The target is a CPCC family cysteine-rich protein from Bacillales.

Target sequence: MQRTQCPCCKCLTLEERGNDDICIVCDWEDDGQDDSYADKVYGGPNGEYSLSQARENFKAHGTMYNKLEYKPSAKEEEIKSLLINTYKKLDFDKYI

Starting minibinder sequence: MSVEERFREVLDEIESLIKELYKMLYREEVDGEFMRKFRRMLELIEEADRLALRIDAEAYLADMVRYVVYRQKAHHISDWMERVLRRQAAQ

Structure prediction before any mutation:
């Protein structure tokens, strides 16, 4: 399967742009935003985050979200590890 | 229905609630309807937690992506809701 770049983290994690696919690297849900209006908060699946804010957050701490007082459960950590290992077999382009 | 079918059904309802709660938060509308949806979302997440333990994650990877991210969005909604309520209480 041919994958496309997530606009937030630039990893090849999306099936296609603008299809509400969720990037497993940075958690961005792709509503089709791009550089042209990156500073706008659309209020869609990404809530209060603009693409620009999501990019800054990713660079700072590896996710689109502001740093939250949130500790993932052991199950969530296991699932995330599985996802990373699965997509590593697909030869991800891991730009940061 | 199967565990996997119920899991997907629960995730679909969580997604719908998250979308509505985000719209309400953007408008700063944290009222009784918001709280009913918020509590319903939390109930569904508890069910999703239980179901996820019984599902082969490798076989249902797409559903597991949704599950992980929707839990993150729920924490974001909780934090955002608290900020709105603080602003309204200060008025």
């Amino acid at each position: 399967m041919q994958r496309t770049q997530c606009p937030c983290c630039k990893c090849l994690t999306l099936e296609e742009r603008g299809n509400d696919d969720i990037c497993i690297v940075c958690d961005w849900e792709d509503d089709g935003q791009d550089d042209s209006y990156a500073d706008k908060v659309y209020g869609g699946p990404n809530g209060e985050y603009s693409l620009s804010q999501a990019r800054e957050n990713f660079k700072a701490h590896g996710t689109m979200y502001n740093k939250l007082e949130y500790k993932p459960s052991a199950k969530e950590e296991e699932i995330k590890s599985l996802l990373i290992n699965t997509y590593k077999k697909l030869d991800f382009d891991k730009y940061i | 229905m199967s565990v996997e079918e119920r899991f997907r059904e629960v995730l679909d309802e969580i997604e719908s609630l998250i979308k509505e709660l985000y719209k309400m938060l953007y408008r700063e509308e944290v009222d009784g309807e918001f709280m009913r949806k918020f509590r319903r979302m939390l109930e569904l997440i508890e069910e999703a937690d239980r179901l996820a333990l019984r599902i082969d994650a490798e076989a249902y990877l797409a559903d597991m992506v949704r599950y992980v991210v929707y839990r993150q969005k729920a924490h974001h909604i909780s934090d955002w809701m608290e900020r709105v309520l603080r602003r309204q209480a200060a008025q």

All structures and binding changes here are computational predictions, not measurements.

## Round 1

Q: On binder helix 3, Q72 rests against target Y65, while K73 forms a salt bridge with target E29 and a hydrogen bond to the P45 backbone. What does Q72H/K73T do?

A: It is predicted to be tolerated, and the starting design remains the baseline. The binder shifts, with H72 hydrogen-bonding to target D27 and E76 and T73 meeting target I22. These gains may offset the lost lysine contacts.

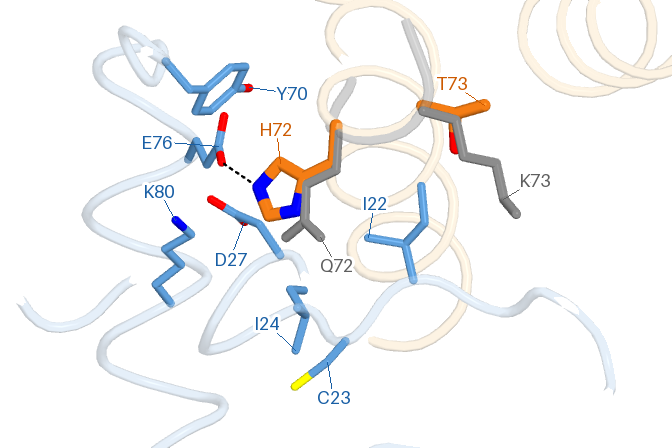
Q72H/K73T near target I22, D27 and E76, with the old binder overlaid on the new pose, old side chains gray, new ones orange and target residues blue. Dashes in these pictures mark polar contacts in a single prediction; the text counts only contacts that most of the models share.

## Round 2

Q: Also on helix 3, H75 lies against target Y70 and D79 grazes target L68. How does H75F/D79E fare?

A: The predicted effect is neutral, so the baseline stays. F75 keeps the contact with target Y70, suggesting that either ring serves, while E79 sits near the like charge of target E69.

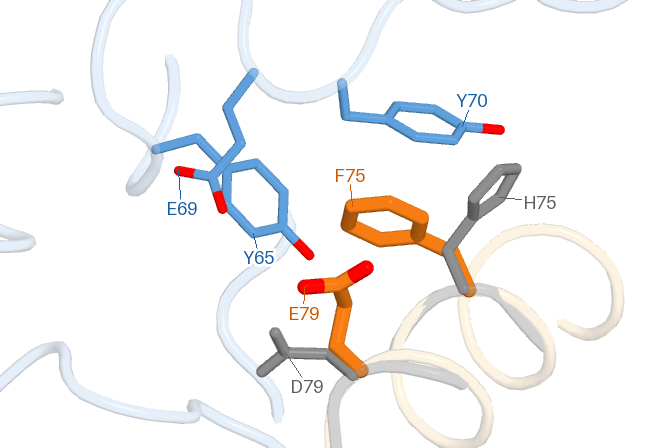
H75F/D79E beside target Y65, E69 and Y70, with the old binder overlaid on the new pose.

## Round 3

Q: Binder Y22, on helix 1, touches target P45 and G47. On helix 3, L61 meets target L83 and T86, and V65 meets target I22, I24 and L83. What follows from Y22H/L61I/V65L?

A: The edits are predicted to be tolerated but are not kept. H22 hydrogen-bonds to target E29, I61 contacts target L82, and L65 covers target I24, I79 and L83. This hydrophobic patch seems to accept several aliphatic shapes.

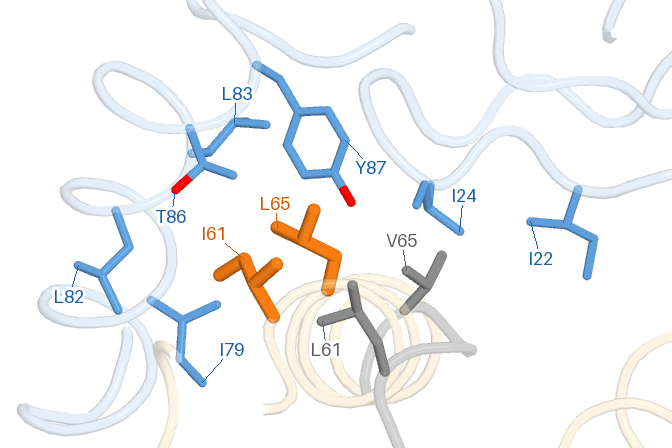
V65L and L61I among target I24, I79, L82 and L83.

## Round 4

Q: On helix 3, Y67 leans on target I79 and R71 forms a salt bridge with target E76. What happens with Y67F/R71K?

A: This variant is expected to be a much weaker binder and is dropped. It cannot be placed reliably on the target. The tyrosine hydroxyl or arginine's longer reach and richer hydrogen bonding may matter, but the pair does not separate them.

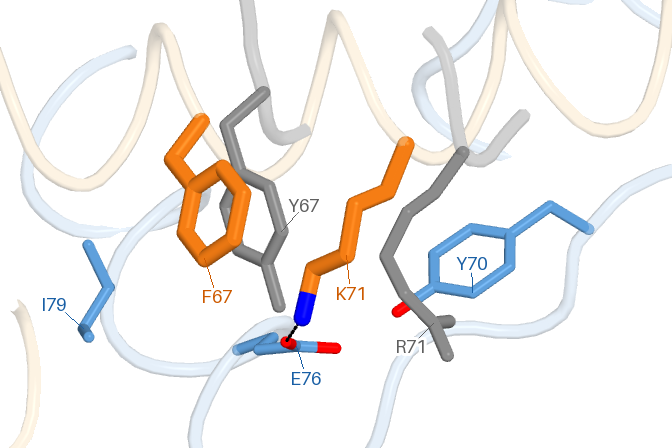
R71K and Y67F with target Y70, E76 and I79.

## Round 5

Q: Binder F7, on helix 1, has no lasting target contact, while H75 touches target Y70. What is the effect of F7L/H75E?

A: It is predicted to be damaging and is discarded, with no dependable binding arrangement emerging. Glutamate removes a ring and may be repelled by target E69, though F7L could also disturb the binder's fold.

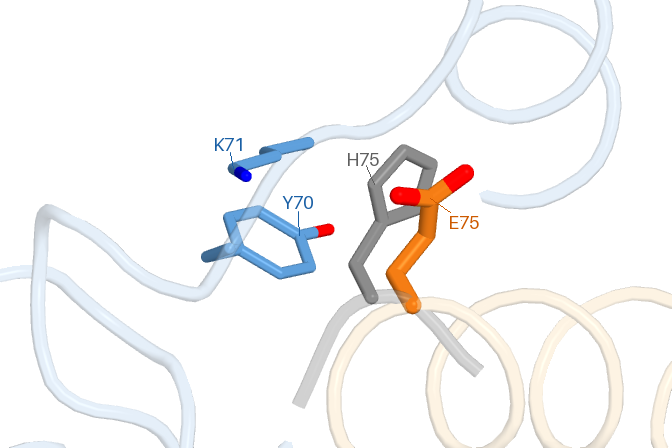
H75E with target Y70 and K71.

## Round 6

Q: E15 on helix 1 sits near the like-charged target E29, L53 on helix 2 contacts target K75, and R66 on helix 3 has no regular partner on the target. How does E15G/L53I/R66L compare?

A: Predicted binding is about the same, and the baseline holds. G15 makes no stable contact, while I53 and L66 only brush target K75 and I22, respectively. These side chains may contribute little, or their effects may cancel.

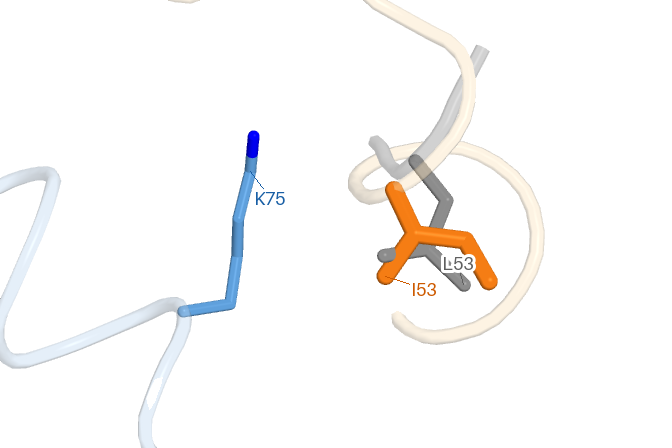
L53I beside target K75.

## Round 7

Q: L42 on helix 2 does not engage the target. On helix 3, Q72 touches target Y65, and H76 lies against target Y49 and Y65 while hydrogen-bonding to E48. What does L42M/Q72I/H76K do?

A: It is predicted to be advantageous and becomes the baseline. The binder shifts, setting I72 against target I22, D27 and Y70. K76 lies along target I22, E29 and P45 and hydrogen-bonds to N46, Y65 and the D27 backbone. Binder M42 stays out of contact, and binder K73 loses its salt bridge.

A long, positive side chain plausibly suits this acidic site, with isoleucine adding hydrophobic contact beside it, but no edit is tested alone.

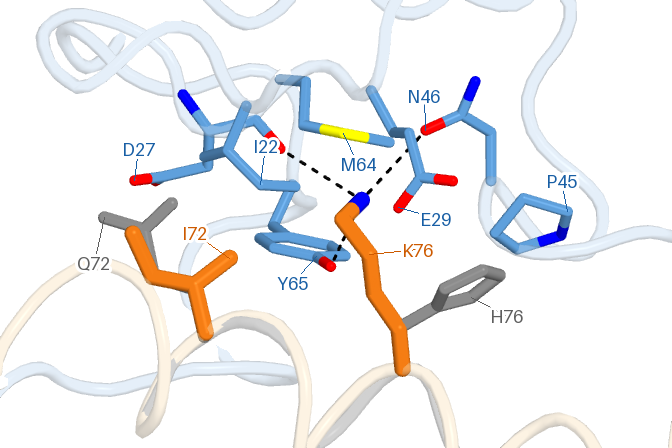
H76K and Q72I near target I22, D27, E29, N46 and Y65, with the old binder overlaid on the new pose.

## Round 8

Q: Binder K76 now bonds to target D27, N46 and Y65, while binder D79 sits near the negative target E69. What comes of K76H/D79N?

A: A weaker binder is expected, so the baseline stands. H76 returns to target E48, Y49 and Y65, and N79 touches target E69. Losing the lysine's hydrogen bonds is the likelier cause, even though binder K73 regains its salt bridge.

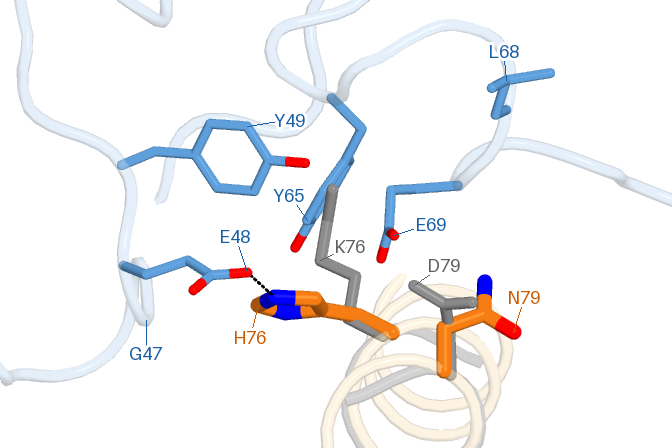
K76H/D79N near target E48, Y49, Y65 and E69, with the old binder overlaid on the new pose.

## Round 9

Q: Binder K73 touches target I22, H75 contacts target Y65, E69 and Y70, and K76 lies beside target E29. How does K73R/H75N/K76E fare?

A: It is predicted to be severely damaging and is rejected. No trustworthy placement results. Reversing the charge at binder position 76 probably creates repulsion with target D27 and E29, although the other edits may contribute.

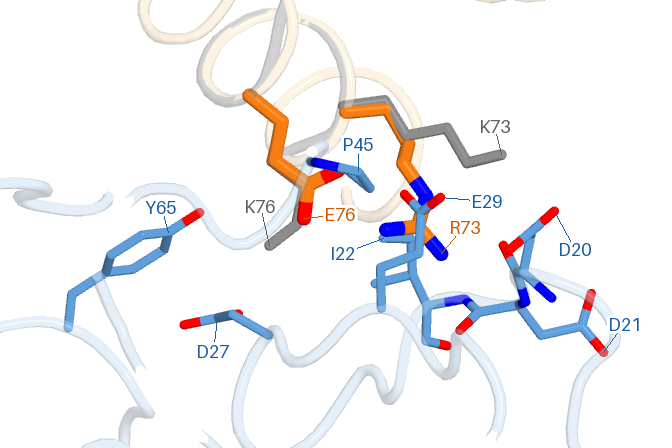
K76E and K73R overlaid on the baseline pose, near target D20, I22, D27 and E29.

## Round 10

Q: Binder H75 hydrogen-bonds to target E69, with binder D79 nearby. Further along helix 3, R83 bonds to the backbone of target G43 and G44. What does H75F/D79K/R83K change?

A: The set is predicted to be tolerated, without replacing the baseline. F75 keeps the ring contacts but lacks the hydrogen bond, K79 hardly reaches target E69, and K83 forms a salt bridge with target E48. New polar contacts, including some from binder K73, may balance those lost.

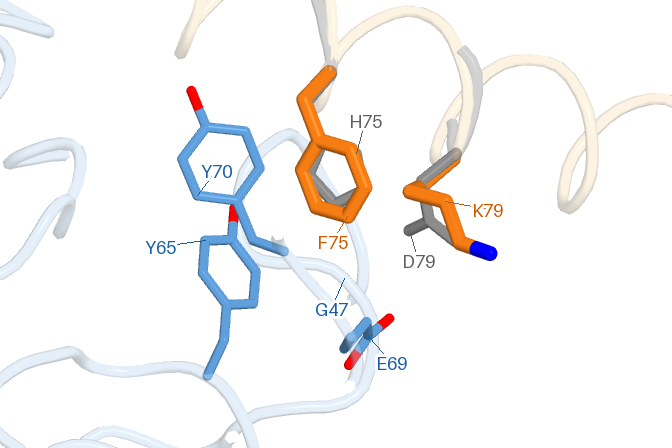
H75F and D79K with target Y65, E69 and Y70.

## Round 11

Q: With binder D79 near target E69 and binder R83 bonded to the target's glycine-rich loop, what is the result of D79F/R83N?

A: Little change in binding is predicted, and the edits are left behind. F79 rests on target E69, N83 only skims the loop, and binder H75 loses its hydrogen bond. Relief of charge repulsion may compensate for the losses.

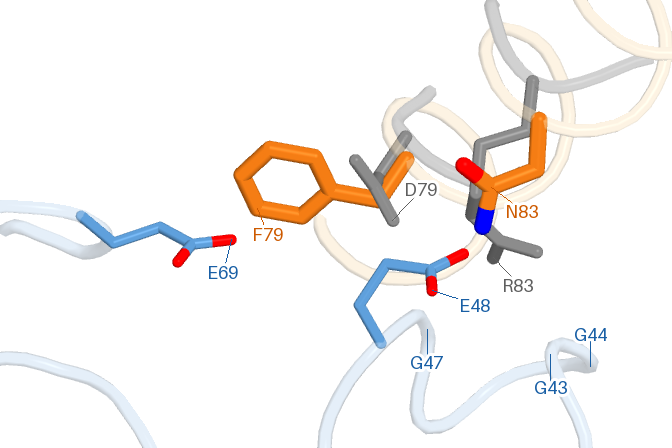
R83N and D79F with target G43, G47, E48 and E69.

## Round 12

Q: On binder helix 3, M64 contacts target K75 and I79, K73 contacts target I22, and W80 covers target G44 and P45. What about M64A/K73F/W80Y?

A: These edits are predicted to be tolerated, and the baseline is unchanged. A64 still touches target I79 and F73 still touches target I22, while Y80 just grazes target G43. None of the original side chains appears essential.

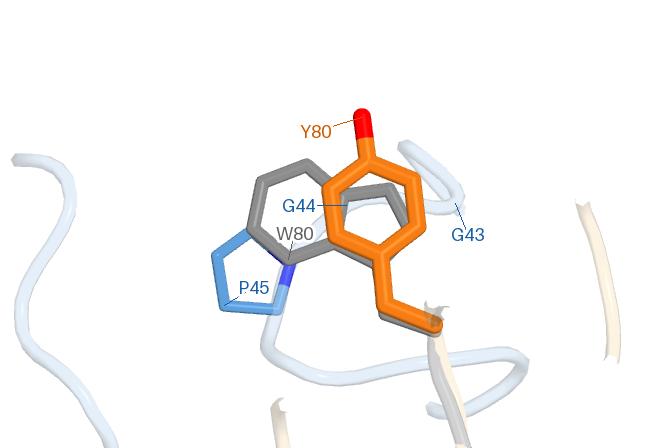
W80Y beside target G43, G44 and P45.

## Round 13

Q: M24 on helix 1, and F38 and L53 on helix 2, make no consistent target contact in the baseline. What does M24K/F38E/L53N do?

A: The variant is expected to be a stronger binder and becomes the baseline. Of the new residues, only N53 reaches the target, lightly touching its K75. Binder K73 gains a hydrogen bond to the target D20 backbone, but the contacts do not clearly explain the gain.

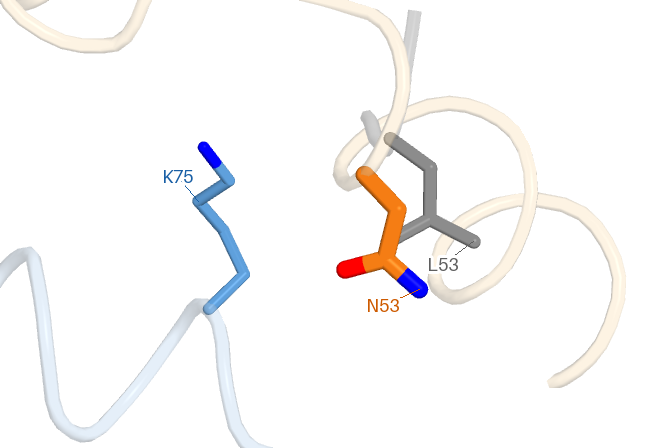
L53N beside target K75.

## Round 14

Q: Neither K23 on helix 1 nor V84 on helix 3 steadily touches the target. How does K23G/V84I compare?

A: It is predicted to be advantageous and is carried forward. Both positions remain out of contact, but binder Y22 now rests against target D20. Glycine might let its neighbour settle differently, though the cause is uncertain.

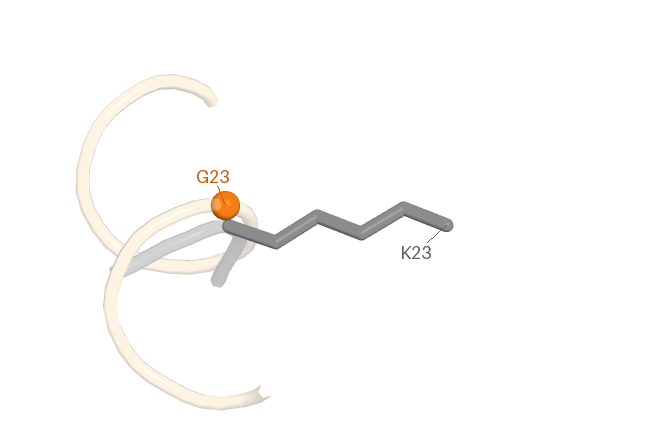
K23G, with no target residue close enough to draw.

## Round 15

Q: Binder E58, in a loop, touches target L82. Binder Y67 hydrogen-bonds to target S73 and lies against target K75, and D79 remains near target E69. What follows from E58F/Y67F/D79P?

A: A far weaker binder is expected, and the edits are dropped. The binder shifts, F58 and P79 lack stable contacts, and F67 moves to target I79. Proline may distort helix 3. Y67F also features in round 4's large predicted loss, suggesting that the hydroxyl matters.

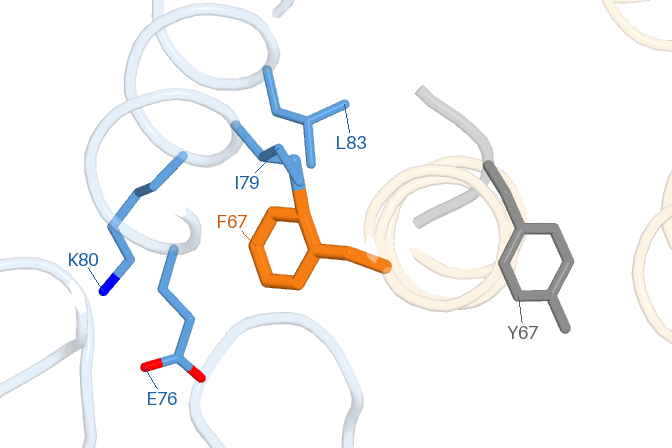
Y67F near target E76, I79, K80 and L83, with the old binder overlaid on the new pose.

## Round 16

Q: On helix 2, D49 grazes target S73, A52 sits against target K75, and N53 brushes that same lysine. What is the effect of D49E/A52T/N53V?

A: It is predicted to be damaging, so the baseline stays. E49 hydrogen-bonds to target S73 and contacts target K75, T52 meets target I79, and V53 remains marginal. Binder I55 and M64 lose their hold on target K75, which may outweigh the additions.

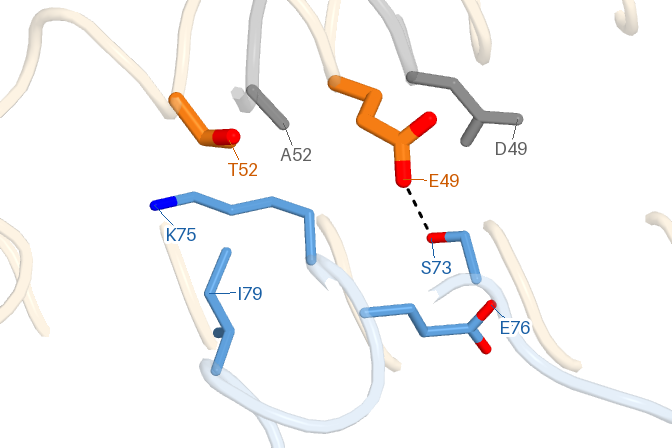
D49E and A52T with target S73, K75 and I79.

## Round 17

Q: Binder D49 lightly touches target S73, loop residue I55 makes a backbone hydrogen bond with target K75, and R83 bonds to target G43 and G44. How does D49E/I55V/R83K fare?

A: It is predicted to be highly damaging and is not kept. E49 again engages target S73 and K75, V55 loses contact, and K83 touches target E48 without a salt bridge. Since R83K is tolerated within round 10's set, rearrangement around target K75 seems the likelier cause.

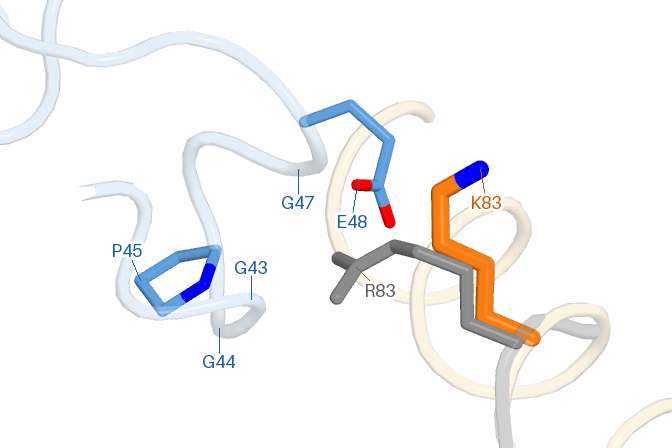
R83K near target G43, G44, G47 and E48.

## The resulting design

The overall best is the round 14 design, carrying K23G/M24K/F38E/L42M/L53N/Q72I/H76K/V84I. It is expected to be a much stronger binder than the start.

Final sequence: MSVEERFREVLDEIESLIKELYGKLYREEVDGEFMRKERRMMELIEEADRLANRIDAEAYLADMVRYVVYRIKAHKISDWMERILRRQAAQ

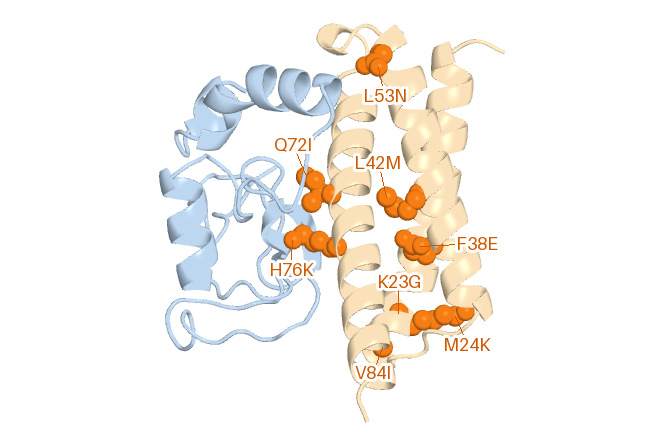
The whole final complex, with the target pale blue, the binder pale orange and side chains that differ from the start as orange spheres.

The predictions favor an interface carried by binder helix 3. At its centre, they favor lysine at 76, donating hydrogen bonds beside target D27 and E29, together with hydrophobic isoleucine at 72. Aliphatic residues at binder positions 64, 65, 68 and 69 cover target I22, I24 and I79, and a histidine or phenylalanine ring at 75 suits target Y70.

They also favor keeping binder Y67 and R71, which bond to target S73 and E76, and the fit of binder A52 and I55 around target K75. Binder positions 73, 79, 80 and 83 are more permissive.

The binder edits to avoid, each inferred from combinations, are acidic residues at 75 or 76, a return to histidine at 76, proline within helix 3, Y67F and R71K, and changes such as D49E that accompany loss of the backbone hydrogen bond with target K75.